Client: What surface does this minibinder cover?

Consultant: A largely helical face of the flagellar secretion chaperone FliS from Gammaproteobacteria, where hydrophobic patches lie among charged side chains. Every structure and outcome here is a computed prediction, untested by experiment.

Client: The target sequence is MNYASALNQYKSVGLQTGIVDATPHHLIAKLLEGALDRLASAKGAINRNEIARKGELLSSVIAIVDGMRASLDYQRGGEIAANLGSLYDYIERRLVEAGVSSDTAVLDEVSALLKEVKAGWESVPAEARSMQS

The starting binder, with 65 residues in three helices, is MSPSIRRKIRRLFADAAIFLIAQLAKGNPEALEALKEIVSKLESGDDDDEEEIEKAVERYKRALS

Co-folded model of the target and the binder:
């Protein structure tokens, strides 16, 4: 198998296999990345006065954040889970407000908050990511 | 913010993340498959399938409940 063929197979399989074989940590990181990308696109849609596209993008970001909120286990995560839940609730409310106001400063605020969440998620030590005990 | 406080905050986030990772890896294949579907829609790039992302998130939430 030559390098070009192996690379193409890896790229194709990586799109499907990278998702199939991905760890839960990797998948959550991808959700955060996707939400941040869509916030950037929503700012662009606002700047271009594309009201319907703005609404679609913000609605999907709200859904992604709500999925992360639903992943929290308050019983086992205690105060940390409660604090993350409150942060996600705040983010969702601000995104609904931005959908009404088209205020891109709100989108910048939410982007900054999600970047901090992503940074925290990415700071998990490698041994902890694979921990099964 | 001092470096020691920043390390404590990162550790608290890591502890919450470790629990979620273990829960998903351990035994909720429906939630894991739904999560993979969400990521697949996010990365497709075609047609900006926002409605499909929302539907996939609802399946994920249902699998968790």
């Amino acid at each position: 198998m030559n390098y070009a063929s192996a690379l193409n197979q890896y790229k194709s399989v990586g799109l499907q296999t990278g998702i199939v074989d991905a760890t839960p940590h990797h998948l959550i990181a991808k959700l955060l990345e996707g939400a941040l990308d869509r916030l950037a696109s929503a700012k662009g849609a606002i700047n271009r006065n594309e009201i319907a596209r703005k609404g679609e993008l913000l609605s999907s970001v709200i859904a992604i954040v709500d999925g992360m909120r639903a992943s929290l286990d308050y019983q086992r995560g205690g105060e940390i889970a409660a604090n993350l839940g409150s942060l996600y609730d705040y983010i969702e409310r601000r995104l609904v407000e931005a959908g009404v106001s088209s205020d891109t400063a709100v989108l910048d605020e939410v982007s900054a908050l999600l970047k901090e969440v992503k940074a925290g998620w990415e700071s998990v030590p490698a041994e902890a990511r694979s921990m099964q005990s | 913010m001092s470096p020691s406080i920043r390390r404590k905050i990162r550790r608290l986030f890591a502890d919450a993340a470790i629990f979620l990772i273990a829960q998903l890896a351990k035994g909720n294949p429906e939630a894991l498959e739904a999560l993979k579907e969400i990521v697949s829609k996010l990365e497709s790039g075609d047609d900006d399938d926002e409605e499909e992302i929302e539907k996939a998130v609802e399946r994920y939430k249902r699998a968790l409940s």

Tell me what I21->T + G27->N + E54->A does to predicted affinity.

Consultant: Leaves it about unchanged, so the start remains the parent, the best design so far. In helix 1, T21 loses isoleucine's packing against target H25 and R129, and position 27 still has no lasting contact. In helix 3, A54 gives up hydrogen bonds to target S59 and S60, suggesting they are dispensable.

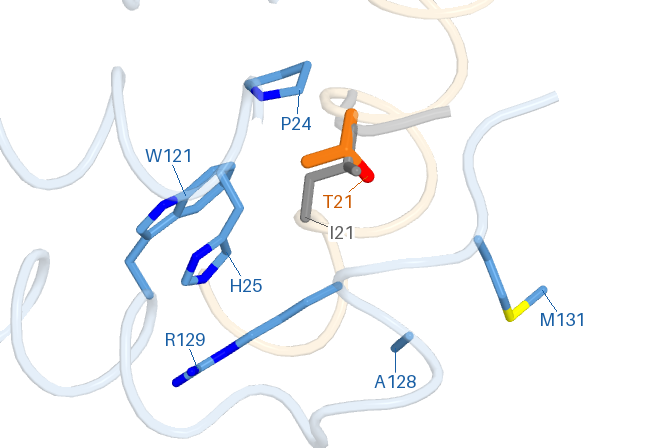
I21->T near target H25, W121 and R129, with the old side chain gray, the new one orange and target residues blue. The close-ups each come from a single predicted structure, whose polar contacts are dashed; only those that persist from model to model count as bonds in the text.

Client: Describe the change in predicted affinity from L42->R + I53->T.

Consultant: It falls sharply, and the binder has no reliable placement. In the parent, helix 2's L42 rests against target L31, G34 and R38, and helix 3's I53 against target I64. Charge and polarity probably suit this greasy patch poorly, especially beside an arginine.

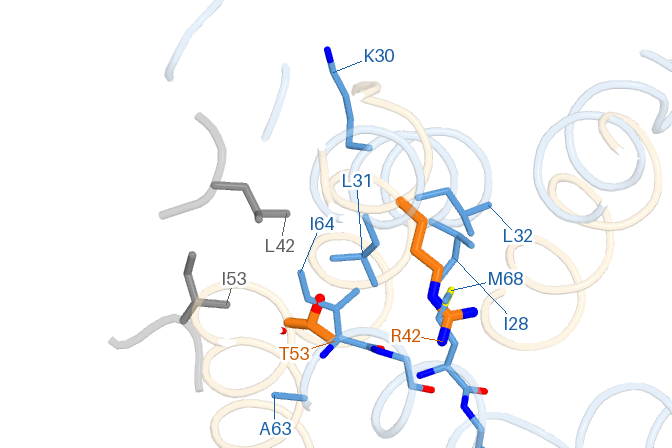
L42->R + I53->T laid onto the parent's pose, near target L31, S60 and I64.

Client: Would K36->I + E50->D hurt the binder's grip?

Consultant: Yes, it is predicted to weaken binding. In helix 2, I36 loses lysine's hydrogen bond to the target V20 backbone. In helix 3, D50 keeps salt bridges to target R38 and R53, but loses the hydrogen bond to S60 and sits near the like charge of E56. Either substitution could be responsible.

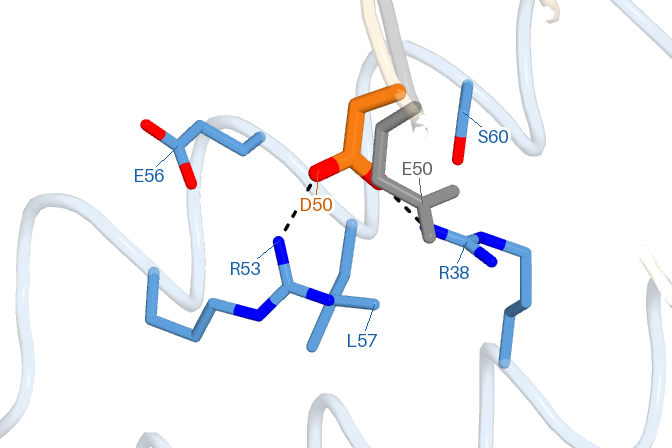
E50->D with target R38, R53, E56 and S60.

Client: Up, down, or flat: predicted binding after A17->Q + I53->S?

Consultant: Far down, with no dependable binding arrangement. The parent's small A17, in helix 1, lies against target W121, where glutamine may not fit. Serine also removes the hydrophobic bulk that meets target I64.

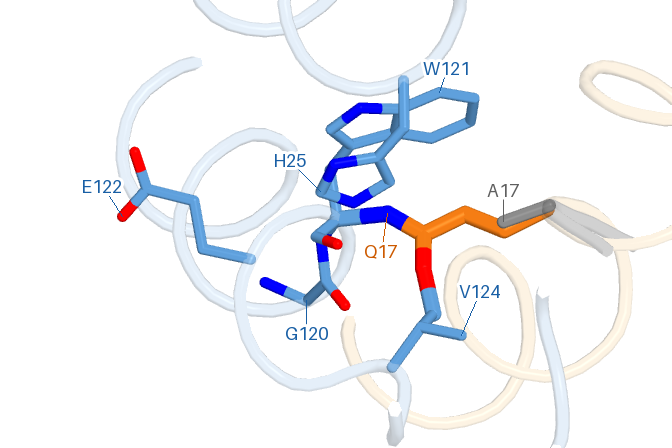
A17->Q with target H25, G120, W121 and V124.

Client: Tell me what V39->E + E50->D does to predicted affinity.

Consultant: Lowers it. In helix 2, E39 loses valine's contact with target I19, and binder K36 lets go of target I19 and V20. D50 again sits near target E56. Two setbacks with aspartate suggest that glutamate's reach matters, though neither isolates it.

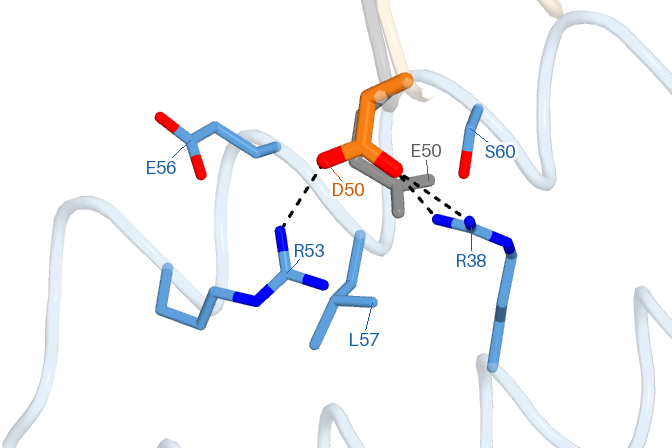
E50->D among target R38, R53, E56 and L57.

Client: How does predicted affinity change with I18->Y + I21->T?

Consultant: It rises, and this design becomes the parent. Helix 1's Y18 loses isoleucine's contact with target A128 without finding a steady replacement. Position 21 trades target H25 and R129 for W121, while binder K61 adds packing against target D66 and A70. Since T21 also appears in an earlier neutral design, the cause is unclear.

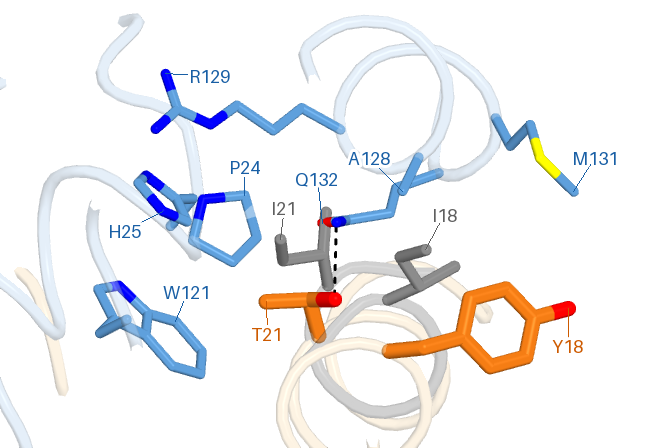
I18->Y + I21->T with target H25, W121, A128 and R129.

Client: Would Q23->S + L24->V + E54->N hurt its grip?

Consultant: No, predicted binding holds about steady, and the parent stays. In helix 1, S23 gains hydrogen bonds to the target backbone at S71 and D73, and V24 gains packing against target P24 and I28. N54 still bonds to target S59 and S60. Lost contacts with target W121 and I64 may offset the gains.

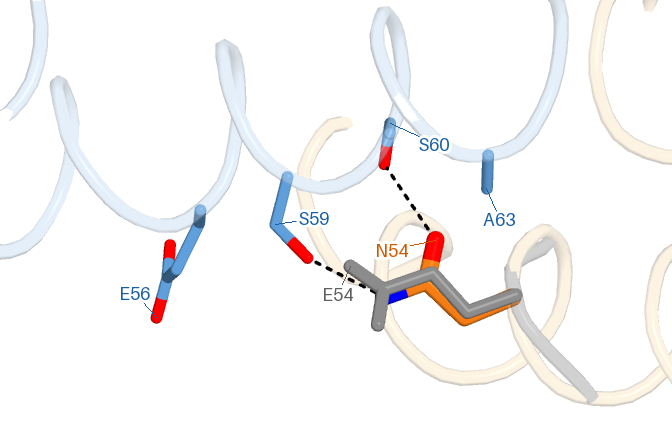
E54->N with target E56, S59, S60 and A63.

Client: Up, down, or flat: predicted binding after F13->V + F19->P?

Consultant: Up, and both carry forward. In helix 1, V13 keeps target V117 and W121 and exchanges L84 for G120, while position 19 moves from target R76 to G77. Binder M1 and I9 now reach target A112 and V117, respectively. Smaller side chains may let this helix settle better, but neither can be credited alone.

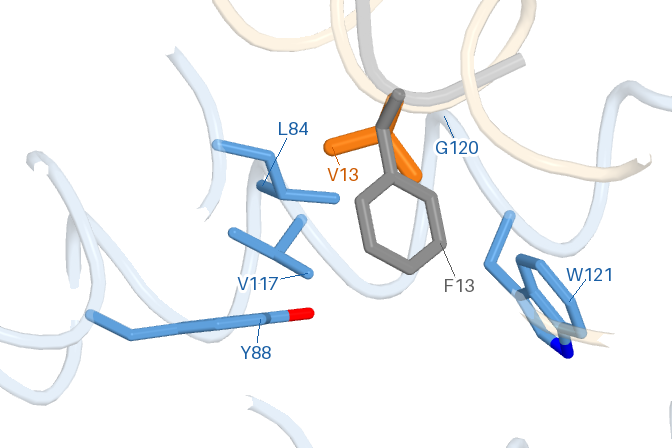
F13->V with target L84, V117, G120 and W121.

Client: What does K26->H + L32->R do to predicted affinity?

Consultant: Leaves it much the same, so neither is kept. H26, in helix 1, loses a glancing contact with target R76. In helix 2, R32 meets target P24 and bonds to the A22 backbone, where leucine only skims the surface, but with no evident net benefit.

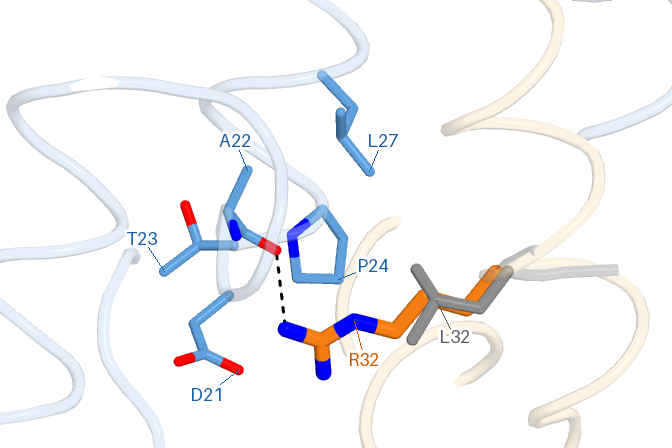
L32->R with target A22, P24 and L27.

Client: Describe the change in predicted affinity from K36->Y + Y60->S.

Consultant: It falls steeply, leaving no trustworthy pose. The parent's K36 lies along target I19 and L27 and bonds to the V20 backbone. Its Y60, in helix 3, covers target G67 and S71. Serine probably cannot fill the space over that glycine, and tyrosine may not mimic the flexible lysine.

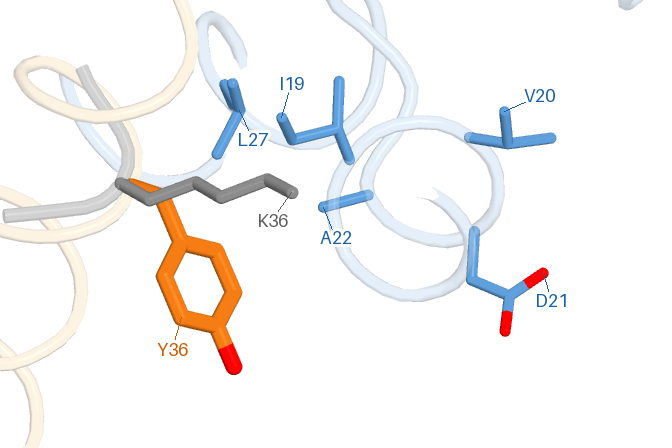
K36->Y with target I19, V20 and L27.

Client: Would Y18->W + L20->T + I53->Y hurt the binder's grip?

Consultant: Yes, predicted binding weakens greatly, and the binder's position becomes uncertain. The parent's Y18 only grazes the target, but helix 1's L20 contacts target S71, L72 and W121, and I53 sits against target R38 and I64. Lost packing at 20 and crowding at 53 are both plausible.

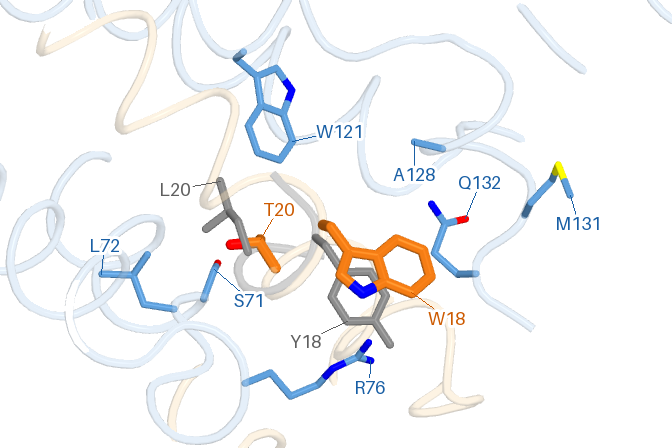
Y18->W + L20->T with target S71, L72, R76 and W121.

Client: Up, down, or flat: predicted binding after L42->V + I53->E?

Consultant: Down. The shorter V42 reaches target I64 but loses L31. E53 swaps packing against target R38 and I64 for a hydrogen bond to S60. Binder E50 also loses its salt bridge to target R38, so the disturbance seems to spread.

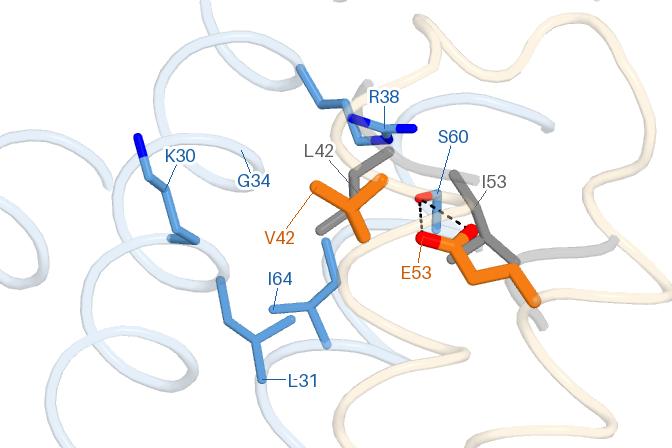
L42->V + I53->E with target L31, R38, S60 and I64.

Client: Tell me what K26->A + V57->A does to predicted affinity.

Consultant: Leaves it essentially unchanged, and the parent stands. K26 has little contact to lose, and helix 3's A57 touches target A63 as valine does. Binder Y60 loses its hydrogen bond to target S71, which therefore seems optional.

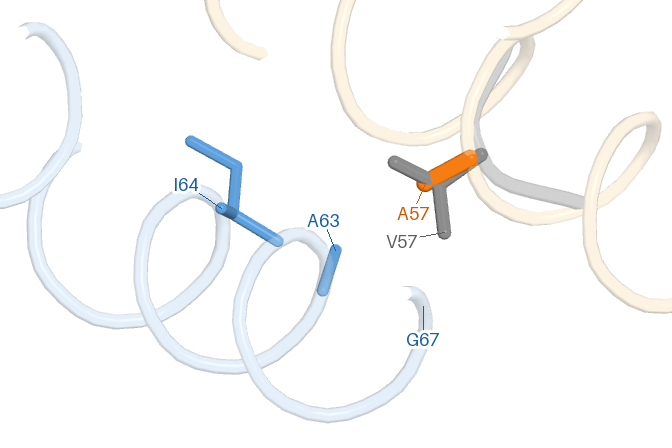
V57->A with target A63, I64 and G67.

Client: How does predicted affinity respond to A16->V + I53->W?

Consultant: It drops sharply. Helix 1's V16 meets target L72, whereas alanine brushes I80 and L84. W53 keeps target I64 but loses R38, and binder E50's salt bridge to that arginine breaks. The large ring may disrupt this region, though V16 could contribute.

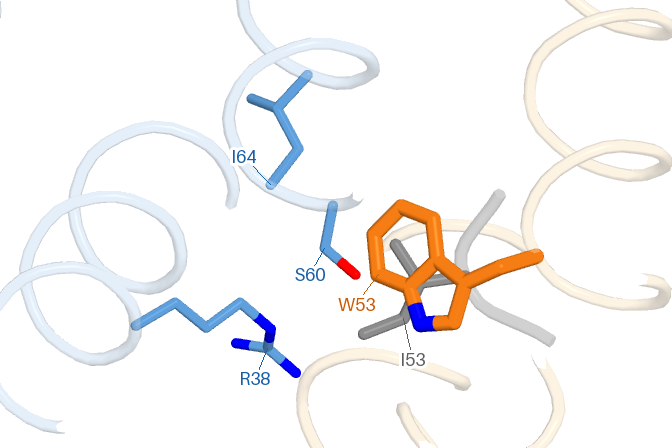
I53->W with target R38, S60 and I64.

Client: Would E54->I + K61->M + L64->I hurt its grip?

Consultant: No, binding is expected to hold steady, and the parent remains. Along helix 3, I54 keeps packing against target S59, S60 and A63 without the hydrogen bonds. M61 replaces a salt bridge to target D66 with packing, and binder position 64 still touches target A70. Those polar links appear replaceable.

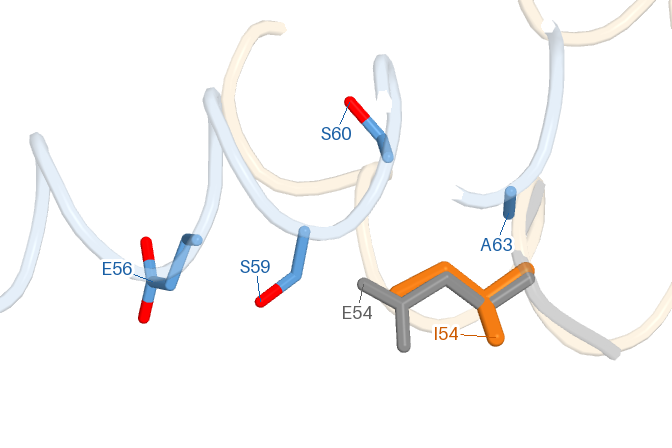
E54->I with target S59, S60 and A63.

Client: Up, down, or flat: predicted binding after S4->A + L12->M + E54->A?

Consultant: Up, making this the parent. In helix 1, position 4 has no stable contact either way, and M12 touches target I80, N83 and L84 just as leucine does. A54 sheds its bonds to target S59 and S60. The contacts don't explain the gain, though alanine's preference for helices or methionine's flexibility might.

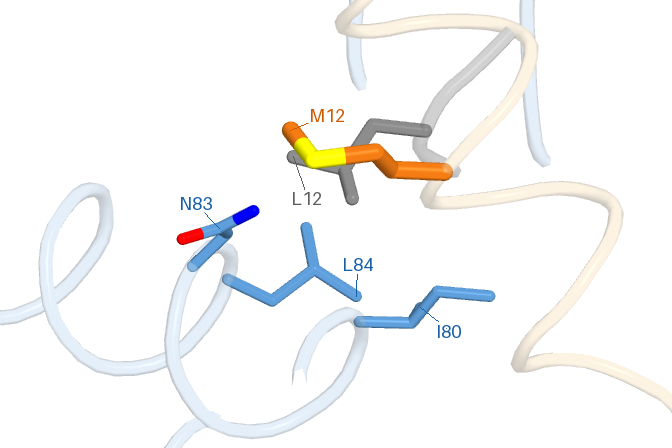
L12->M with target I80, N83 and L84.

Client: Tell me what A14->G + I38->V + D47->P does to predicted affinity.

Consultant: Lowers it. In a binder loop, P47 loses aspartate's salt bridge, packing and backbone hydrogen bond with target R53. Helix 2's V38 retains target L31, but binder L42 loses target G34 and R38. Position 14 hardly contacts the target either way, although glycine could loosen helix 1.

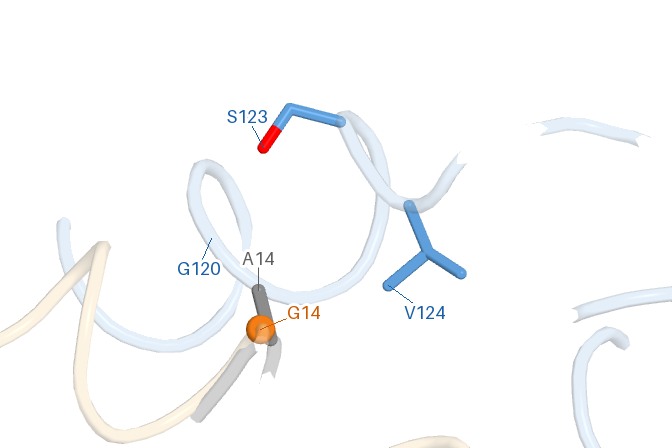
A14->G with target G120, S123 and V124.

Client: Which design is best overall?

Consultant: The one carrying S4->A + L12->M + F13->V + I18->Y + F19->P + I21->T + E54->A. Its predicted binding is far better than the start's, and its interface is modelled with confidence.

Its sequence is MSPAIRRKIRRMVADAAYPLTAQLAKGNPEALEALKEIVSKLESGDDDDEEEIAKAVERYKRALS

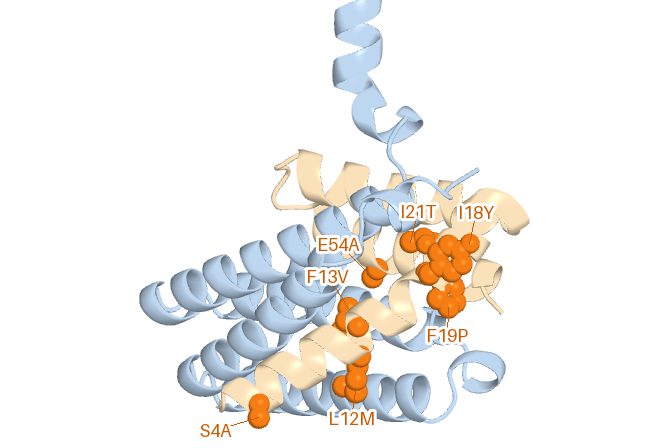
The final complex, with the target pale blue, the binder pale orange and side chains that differ from the start as orange spheres.

Client: So what does this target want from a binder?

Consultant: On helix 1, the predictions favor compact V13, A17 and T21 around target W121, hydrophobic M12 against target I80 and L84, and leucine at 20. On helix 2, they favor aliphatic L35, V39 and L42 over the target's L27 and L31 patch, with K36 reaching the target backbone. Acidic D47 and E50 suit target R53, with E50 also pairing with target R38, and aromatic Y60 covers target G67.

They also favor keeping isoleucine at binder position 53. Every design with a polar or aromatic replacement fares worse, although I53 itself has no steady target contact in the final complex. Binder positions 26, 54, 57 and 61 look more tolerant.

Because substitutions always come in groups, these assignments are inferences. Within that limit, the predictions argue against shortening E50, putting charge at 39 or 42, enlarging A17, shrinking Y60 or placing proline at 47.